The target was a bacterial HIT domain-containing protein, a member of the histidine triad family. Its binding site combined hydrophobic side chains on β-strands with surrounding loops that carried histidines, acidic groups and exposed backbone.

Target sequence: MSAGEIPVEFVFESSNLFAIKDIAPQAPTHILIIPKAHHENAAELSVNAPGVLSEMHGAAAKIAVDLNLDGYRSVFNTGASAGQSVFHAHLHILSGRPFAWPPG

The binder was a nanobody (VHH), numbered here sequentially along its chain, as is the target.

Starting sequence: EVQLVESGGGLVQPGGSLRLSCAASGFTFSVYFMSWVRQAPGKGLEWIGRIYFGGVTKYNPSLKSLVTISRDNSKNTLYLQMNSLRAEDTATYYCATEYPSDSAPGFAYWGQGTTVTVSS

Computed backbone of the complex, before any changes:
């Protein structure tokens, strides 16, 4: 981690969520959409706060329009075996390069 | 520049209480998870707990009954309240940031630490 500043600018903010650029981007555009309330993963989010989950995908669509994204991949990692290491739900939005199959 | 500065350490009697503070600057404090970590002399790092944006906390199960973590986003300050302190709680206590992304796991920034000594 450099000794310089790491500014965090909101790409999007609402009462229930915010979006920021990932500091370790895995694509030319890598944005995190994060609910303010704590839910460990998307599965818990879908049961306990489905409206917030819907808002997160809506935010992704708005960000895509605002940044003129040509297409994007939406990723939730659920559980350590799927690569989750931060146990607060966050939606990765990846864009700006070809995305292949298999994912990952 | 990012700075985390712990304070409030010192000598305390067994059974006593202590409140540590961590003053943060140089970043948007409210969008980082914050953790306390300690290192006893000659030992490895031991995670104490984490506090999320809205104040929800998670604790190391072995320490849960002894500690309370809180934050004041308006003052960019993280707190650790420790009660019923024992000699084994003697350690250097660090605050650290955690970035909310799987692509950047671990602690992004660390403070210099504050030393707590529990001794009669």
């Amino acid at each position: 981690m450099s000794a310089g500043e790491i500014p965090v600018e909101f790409v999007f903010e609402s009462s229930n969520l915010f979006a920021i650029k990932d500091i370790a981007p895995q694509a030319p555009t890598h944005i995190l959409i994060i609910p303010k309330a704590h839910h460990e993963n998307a599965a818990e989010l879908s049961v306990n706060a489905p409206g917030v989950l819907s808002e997160m995908h809506g935010a992704a669509a708005k960000i895509a329009v605002d940044l003129n994204l040509d297409g994007y991949r939406s990723v939730f990692n659920t559980g350590a075996s799927a690569g989750q290491s931060v146990f607060h739900a966050h939606l990765h939005i990846l864009s700006g390069r070809p995305f292949a199959w298999p994912p990952g | 520049e990012v700075q985390l500065v712990e304070s409030g350490g010192g000598l305390v009697q067994p059974g006593g209480s202590l409140r540590l503070s961590c003053a943060a600057s140089g970043f948007t404090f409210s969008v980082y998870f914050m953790s306390w970590v300690r290192q006893a002399p000659g030992k490895g790092l031991e995670w104490i707990g984490r506090i999320y944006f809205g104040g929800v906390t998670k604790y190391n199960p072995s320490l849960k009954s002894l500690v309370t973590i809180s934050r004041d986003n308006s003052k960019n300050t993280l707190y650790l309240q420790m009660n019923s302190l024992r000699a084994e709680d003697t350690a250097t206590y660090y605050c650290a940031t955690e970035y909310p992304s799987d692509s950047a796991p671990g602690f992004a920034y660390w403070g210099q630490g504050t030393t707590v000594t529990v001794s009669s």

At the start, the binder's CDR1 lay against target Val8, Phe10 and Phe18, and its CDR2 against a surface that included target His38 and His88. From CDR3, Asp102 reached a polar cluster around target Asn77 and His90. All structures and binding effects described here were computed, and would need to be confirmed by experiment. Each step was compared with the reference, meaning the best design up to that point.

## Step 1: F27W and D102F

With F27W and D102F, the nanobody ranked worse than the starting design. Binder Phe27 had only grazed target Ile6, whereas Asp102 had hydrogen-bonded to target Asn77, His90 and the backbone of Ser85 and Val86. The variant could not be placed reliably, but phenylalanine cannot make those side-chain bonds, so D102F was the likelier cause.

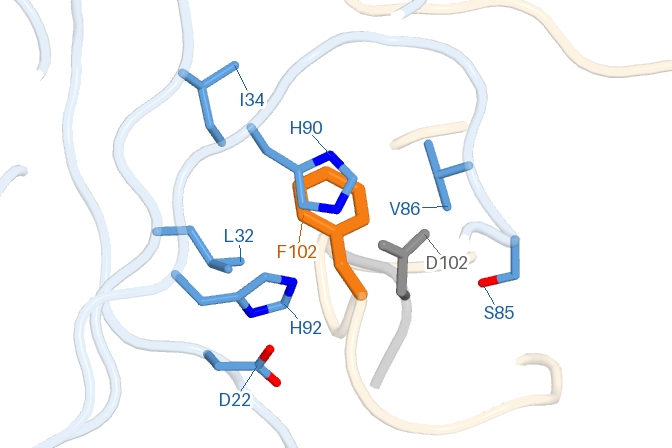
D102F near target Ser85, Val86, His90 and His92, with the old side chain gray, the new one orange and target residues blue. Here and below, any dashes link polar atoms that lie close in one sampled model; the text follows the consensus of the predictions, so the two can differ.

## Step 2: S103Y

The single change S103Y reduced predicted binding. In CDR3, the small hydroxyl of Ser103 had bonded to target Asp22 and the backbone of Ala24. Tyrosine carries its hydroxyl much farther out and may not have fitted, although no dependable model of the complex was available to show this.

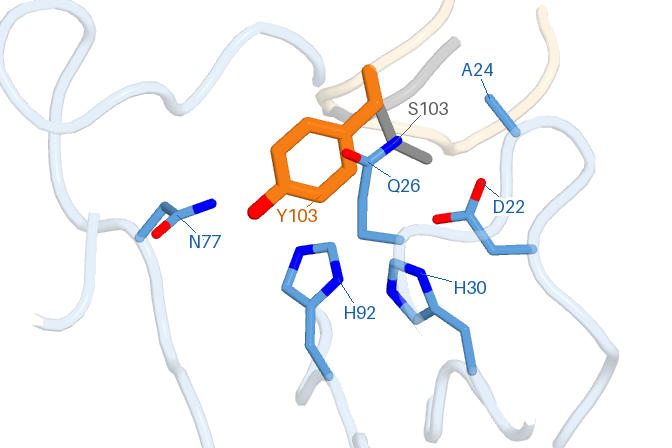
S103Y beside target Asp22, Ala24 and Gln26.

## Step 3: Y99E and D102E

Combining Y99E with D102E gave a poorer predicted binder. Binder Tyr99 had rested against target Ile20, Asp22, Ile23 and Leu32, a mostly nonpolar patch whose one acid would also disfavor glutamate. D102E kept the charge but lengthened its reach, perhaps upsetting the hydrogen bonds. The new binding geometry was uncertain, and the two effects could not be separated.

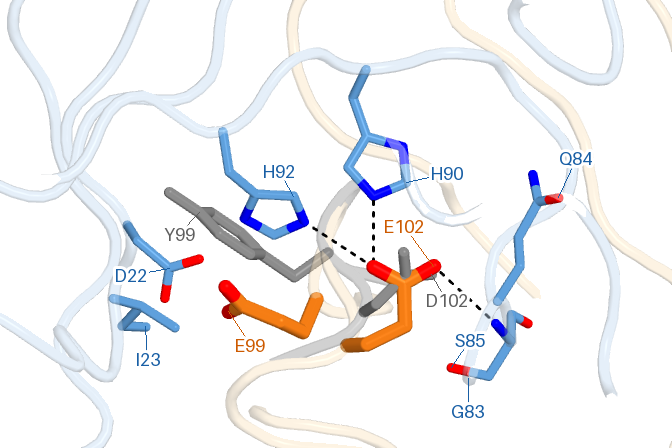
Y99E and D102E with target Asp22, Ile23, Ser85 and His90.

## Step 4: Y99R and S101H

The pair Y99R and S101H ranked worse. Binder Ser101 had bonded to target Asp22 and touched Leu32. Arginine and histidine can both partner an aspartate, but here they may have brought too much charge or bulk to the adjoining hydrophobic surface. Their contacts remained unresolved.

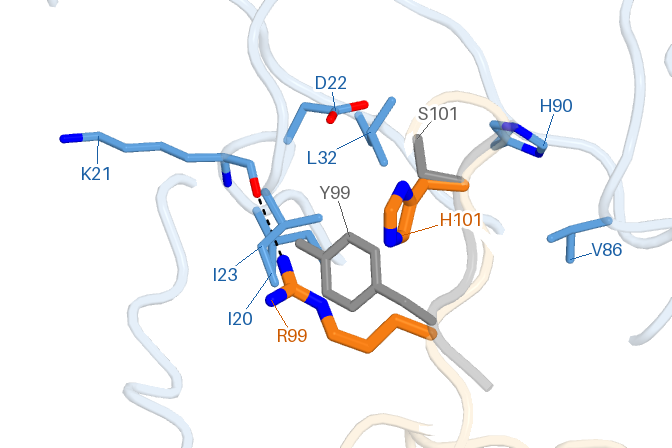
Y99R and S101H near target Ile20, Asp22, Ile23 and Leu32.

## Step 5: V31N

After V31N, the nanobody was predicted to bind more weakly. Val31 in CDR1 had nestled against target Val8, Phe10 and Phe18. No trustworthy arrangement emerged for the variant, but a polar amide would plausibly give up water on this patch without finding a hydrogen-bond partner in return.

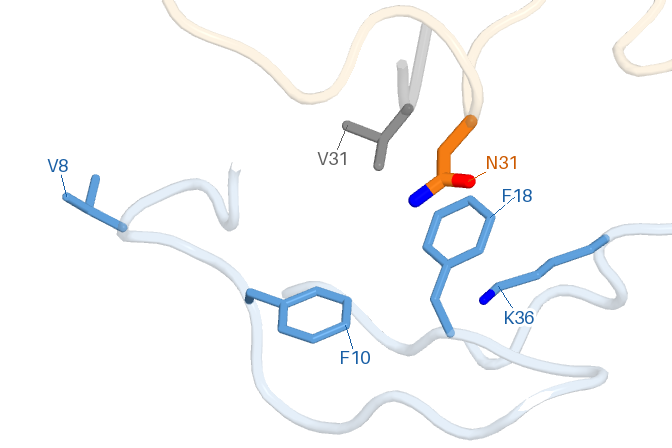
V31N facing target Val8, Phe10 and Phe18.

## Step 6: S101R and D102N

Predicted binding was reduced by S101R together with D102N. The first change replaced a compact partner of target Asp22 with a long cation, and the second removed the binder's charge beside target Asn77 and His90. Either could have disturbed the polar network, though the modelled complex was too uncertain to show how.

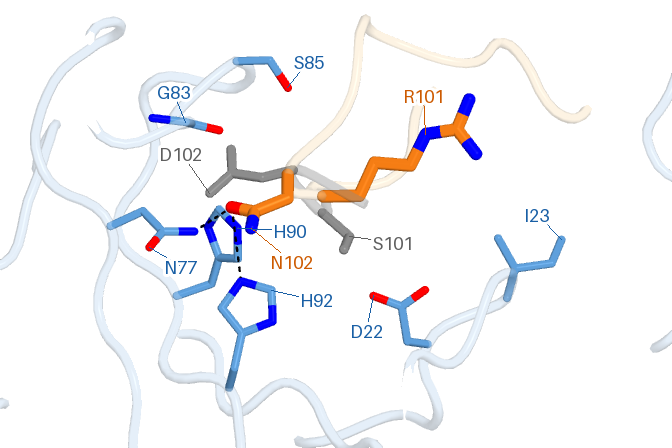
S101R and D102N among target Asp22, Asn77, Ser85 and His90.

## Step 7: K58E and P100L

K58E and P100L left predicted binding about unchanged, and neither was kept. Binder Lys58 had formed a salt bridge with target Glu40, and binder Pro100 had leaned on target Ile34. A cost from reversing the charge might have been offset by leucine's larger nonpolar surface, but without a reliable structure this remained conjecture.

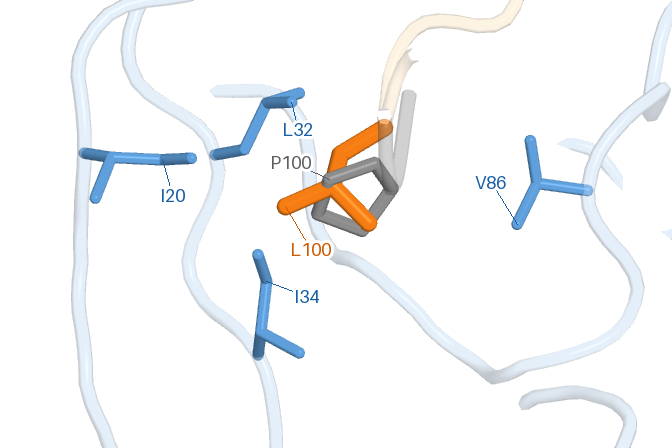
P100L near target Ile20, Leu32, Ile34 and Val86.

## Step 8: F27Y and F33L

The variant carrying F27Y and F33L ranked about the same, so the starting design remained the reference. Binder Tyr27 brushed target Ile6 just as phenylalanine had. Leu33 scarcely reached target Val86 and His88, which the larger ring had covered, suggesting that this CDR1 contact tolerated some loosening.

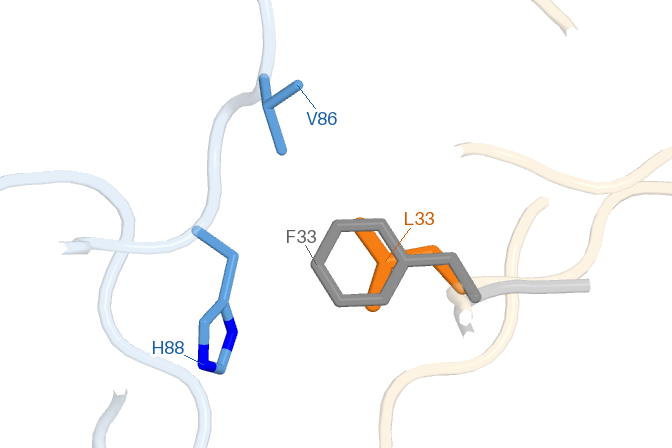
F33L opposite target Val86 and His88.

## Step 9: G54D and P100L

G54D with P100L improved predicted binding, and this design became the reference. Binder Gly54 had hardly met target Lys36, whereas Asp54 lay against target Ala37 and His38 and bonded to the latter's backbone. Leu100 preserved the contact with target Ile34.

The nanobody also shifted. Its Asp102 gained hydrogen bonds to target His92 and Ser85, while its Tyr99 let go of target Ile20, Lys21 and Leu32. The added polar contacts may have outweighed these losses, but neither change was tested alone.

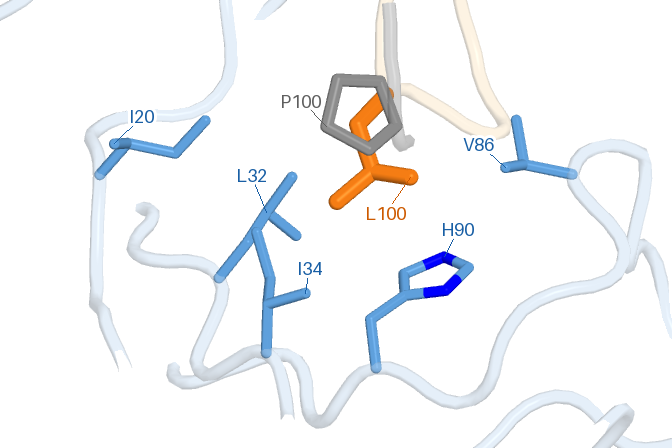
P100L with target Leu32, Ile34, Val86 and His90.

## Step 10: K58H and S101D

Against the new reference, K58H plus S101D ranked worse. Binder His58 only skimmed target His38 and Glu40, and the salt bridge was gone. Asp101 set a negative charge beside target Asp22, where serine had offered a hydrogen bond. Binder Asp102 also lost target His92, and Ser103 lost its bond to target Ala24. Both changes looked electrostatically unfavorable.

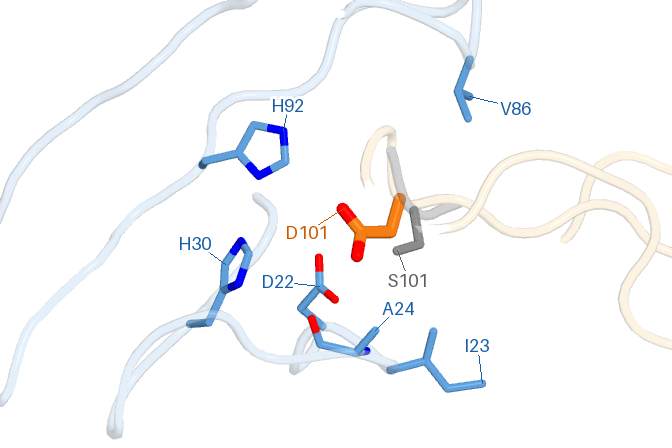
S101D beside target Asp22, Ile23 and Ala24.

## Step 11: V31L and F53L

V31L and F53L produced a better predicted binder, and both were carried forward. Binder Leu31 kept target Phe10 and Phe18 and extended to Glu13. Leu53 retained target Phe18 and Lys36 but gave up the ring's contacts with Ile34 and His88. One side chain growing as the other shrank may have improved the fit around target Phe18, although the contacts alone did not clearly explain the gain.

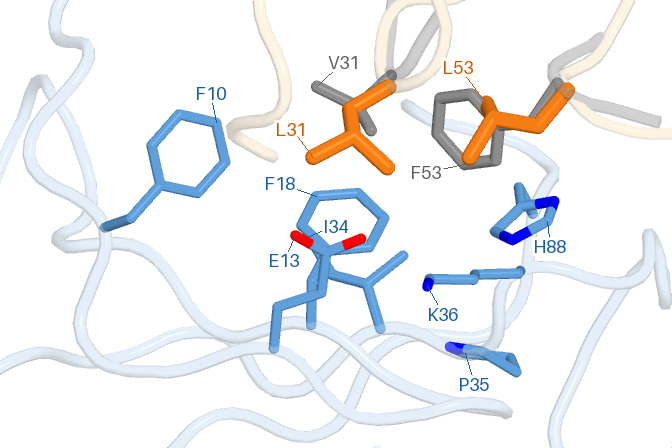
V31L and F53L around target Phe10, Glu13, Phe18 and Lys36.

## Step 12: L31N and Y52F

With L31N and Y52F, the design was predicted to bind far more weakly. Binder Asn31 withdrew from target Phe10 and Glu13, keeping only a faint contact with Phe18. Phe52 still sat against target His38 and His88 but lacked the hydroxyl that had bonded to the backbone of Phe87. Asparagine at position 31 had already fared poorly alone, while the hydroxyl's share was unknown.

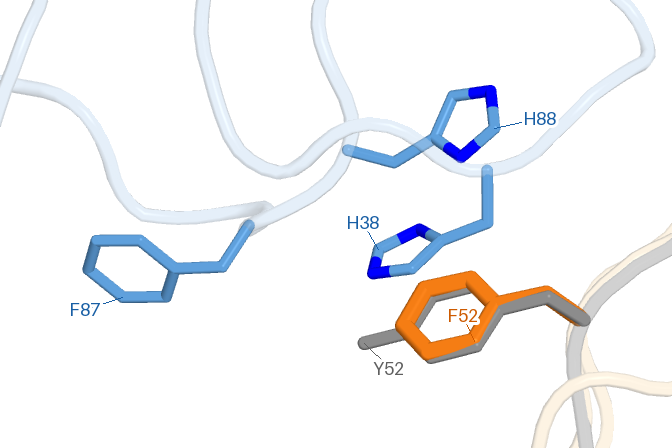
Y52F next to target His38, Phe87 and His88.

## Step 13: L53H and Y109R

The combination of L53H and Y109R ranked far worse. Binder His53 bonded to the backbone of target Lys36 and Ala37 but left Phe18, and neighboring binder residues Tyr52 and Asp54 lost packing. Binder Tyr109 had touched target Ala3 and Glu5 and bonded to the backbone of Glu5 and Ile6, whereas arginine merely rested on Ile6. New hydrogen bonds, including some elsewhere, apparently did not repay these losses.

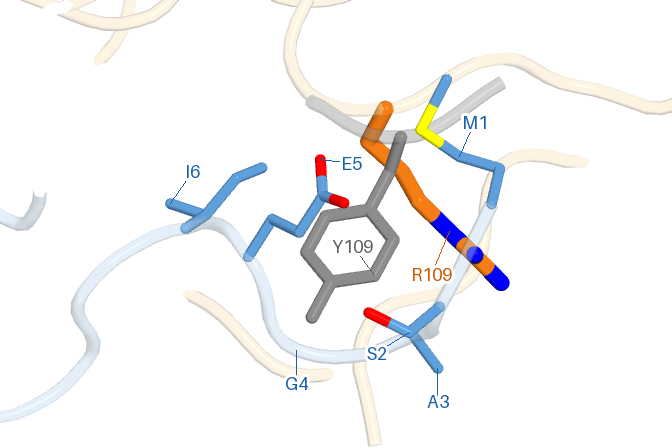
Y109R alongside target Ala3, Gly4, Glu5 and Ile6.

## Step 14: A108G

A108G alone greatly improved predicted binding and set a new reference. Neither residue made much contact: alanine had grazed target Ser2, and glycine brushed Gly4 and Glu5. The gains lay elsewhere, as binder Tyr99 bonded to the backbone of target Gly4 and Ile6, and binder Tyr32 settled against target Val8. Removing the methyl group probably gave CDR3 the room or backbone freedom to meet the target's N-terminal segment more closely.

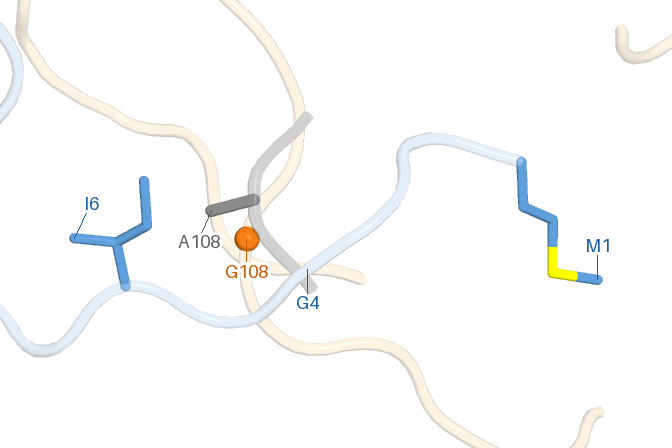
A108G near target Met1, Gly4 and Ile6.

## Step 15: S101L

S101L made a far poorer predicted binder. Leucine kept the contact with target Ile23, and its backbone bonded to target Ser85, but the serine's bond to target Asp22 disappeared. Binder Ser103 also lost its bonds to target Ala24 and Gln26, and binder Ala104 parted from target Ile23. The bulkier side chain seemed to displace the adjoining stretch of CDR3.

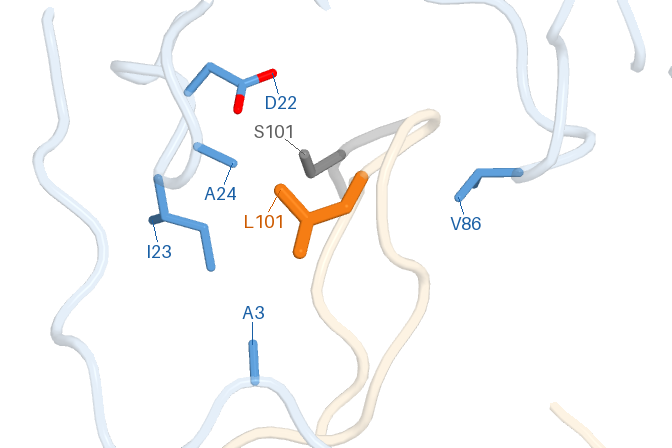
S101L among target Asp22, Ile23, Ala24 and Val86.

## Step 16: V56L and Y99V

Introducing V56L and Y99V reduced predicted binding. Binder Leu56 met target His38 much as valine had. Val99, however, hardly reached target Ile23 and could not replace the tyrosine's bonds to the backbone of target Gly4 and Ile6. Binder Leu100 also moved from target Ile34, Val86 and His90 to Phe18 and Ile20. These differences pointed toward Y99V, though it was not isolated.

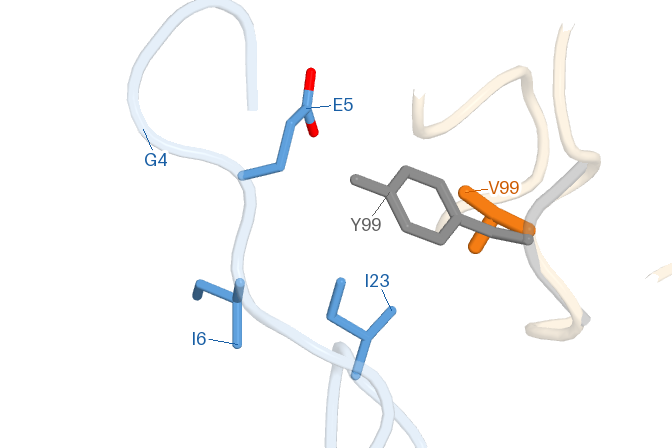
Y99V with target Gly4, Glu5, Ile6 and Ile23.

## The resulting interface

The best design was that of step 14, which carried V31L, F53L, G54D, P100L and A108G. It ranked far better than the start, and its interface was modelled with confidence.

Final sequence: EVQLVESGGGLVQPGGSLRLSCAASGFTFSLYFMSWVRQAPGKGLEWIGRIYLDGVTKYNPSLKSLVTISRDNSKNTLYLQMNSLRAEDTATYYCATEYLSDSAPGFGYWGQGTTVTVSS

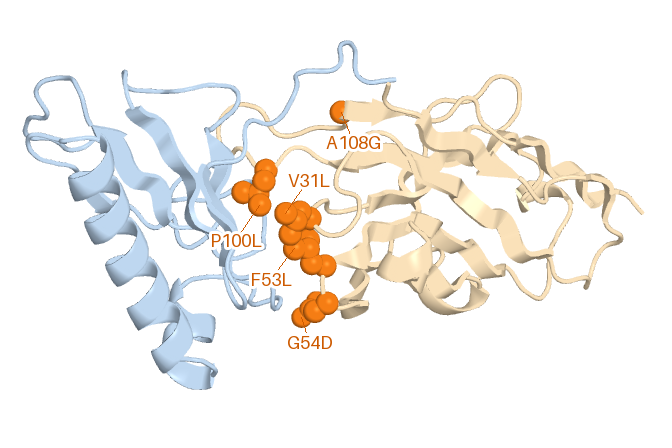
The whole final complex, with the target pale blue, the binder pale orange and the side chains that differ from the start as orange spheres.

For this target, the predictions favored a compact, polar CDR3 tip: Ser101 bonding to target Asp22, Asp102 to target Asn77, His90 and His92, and Ser103 to target Ala24 and Gln26. Beside it they favored Leu100 on target Ile34 and Val86, a tyrosine at 99 to reach the target's N-terminal backbone, and glycine at 108. In the other loops, the preferred design placed leucines at 31 and 53 around target Phe18, used Tyr52 and Asp54 to bond to the target's backbone, and kept Lys58 opposite target Glu40.

The predictions argued most directly against bulky side chains at binder positions 101 and 103 and a polar amide at 31. Less directly, through paired changes, they discouraged replacing binder Asp102, Tyr99, Tyr52 or Tyr109, putting histidine at binder position 53, or setting an acid beside target Asp22.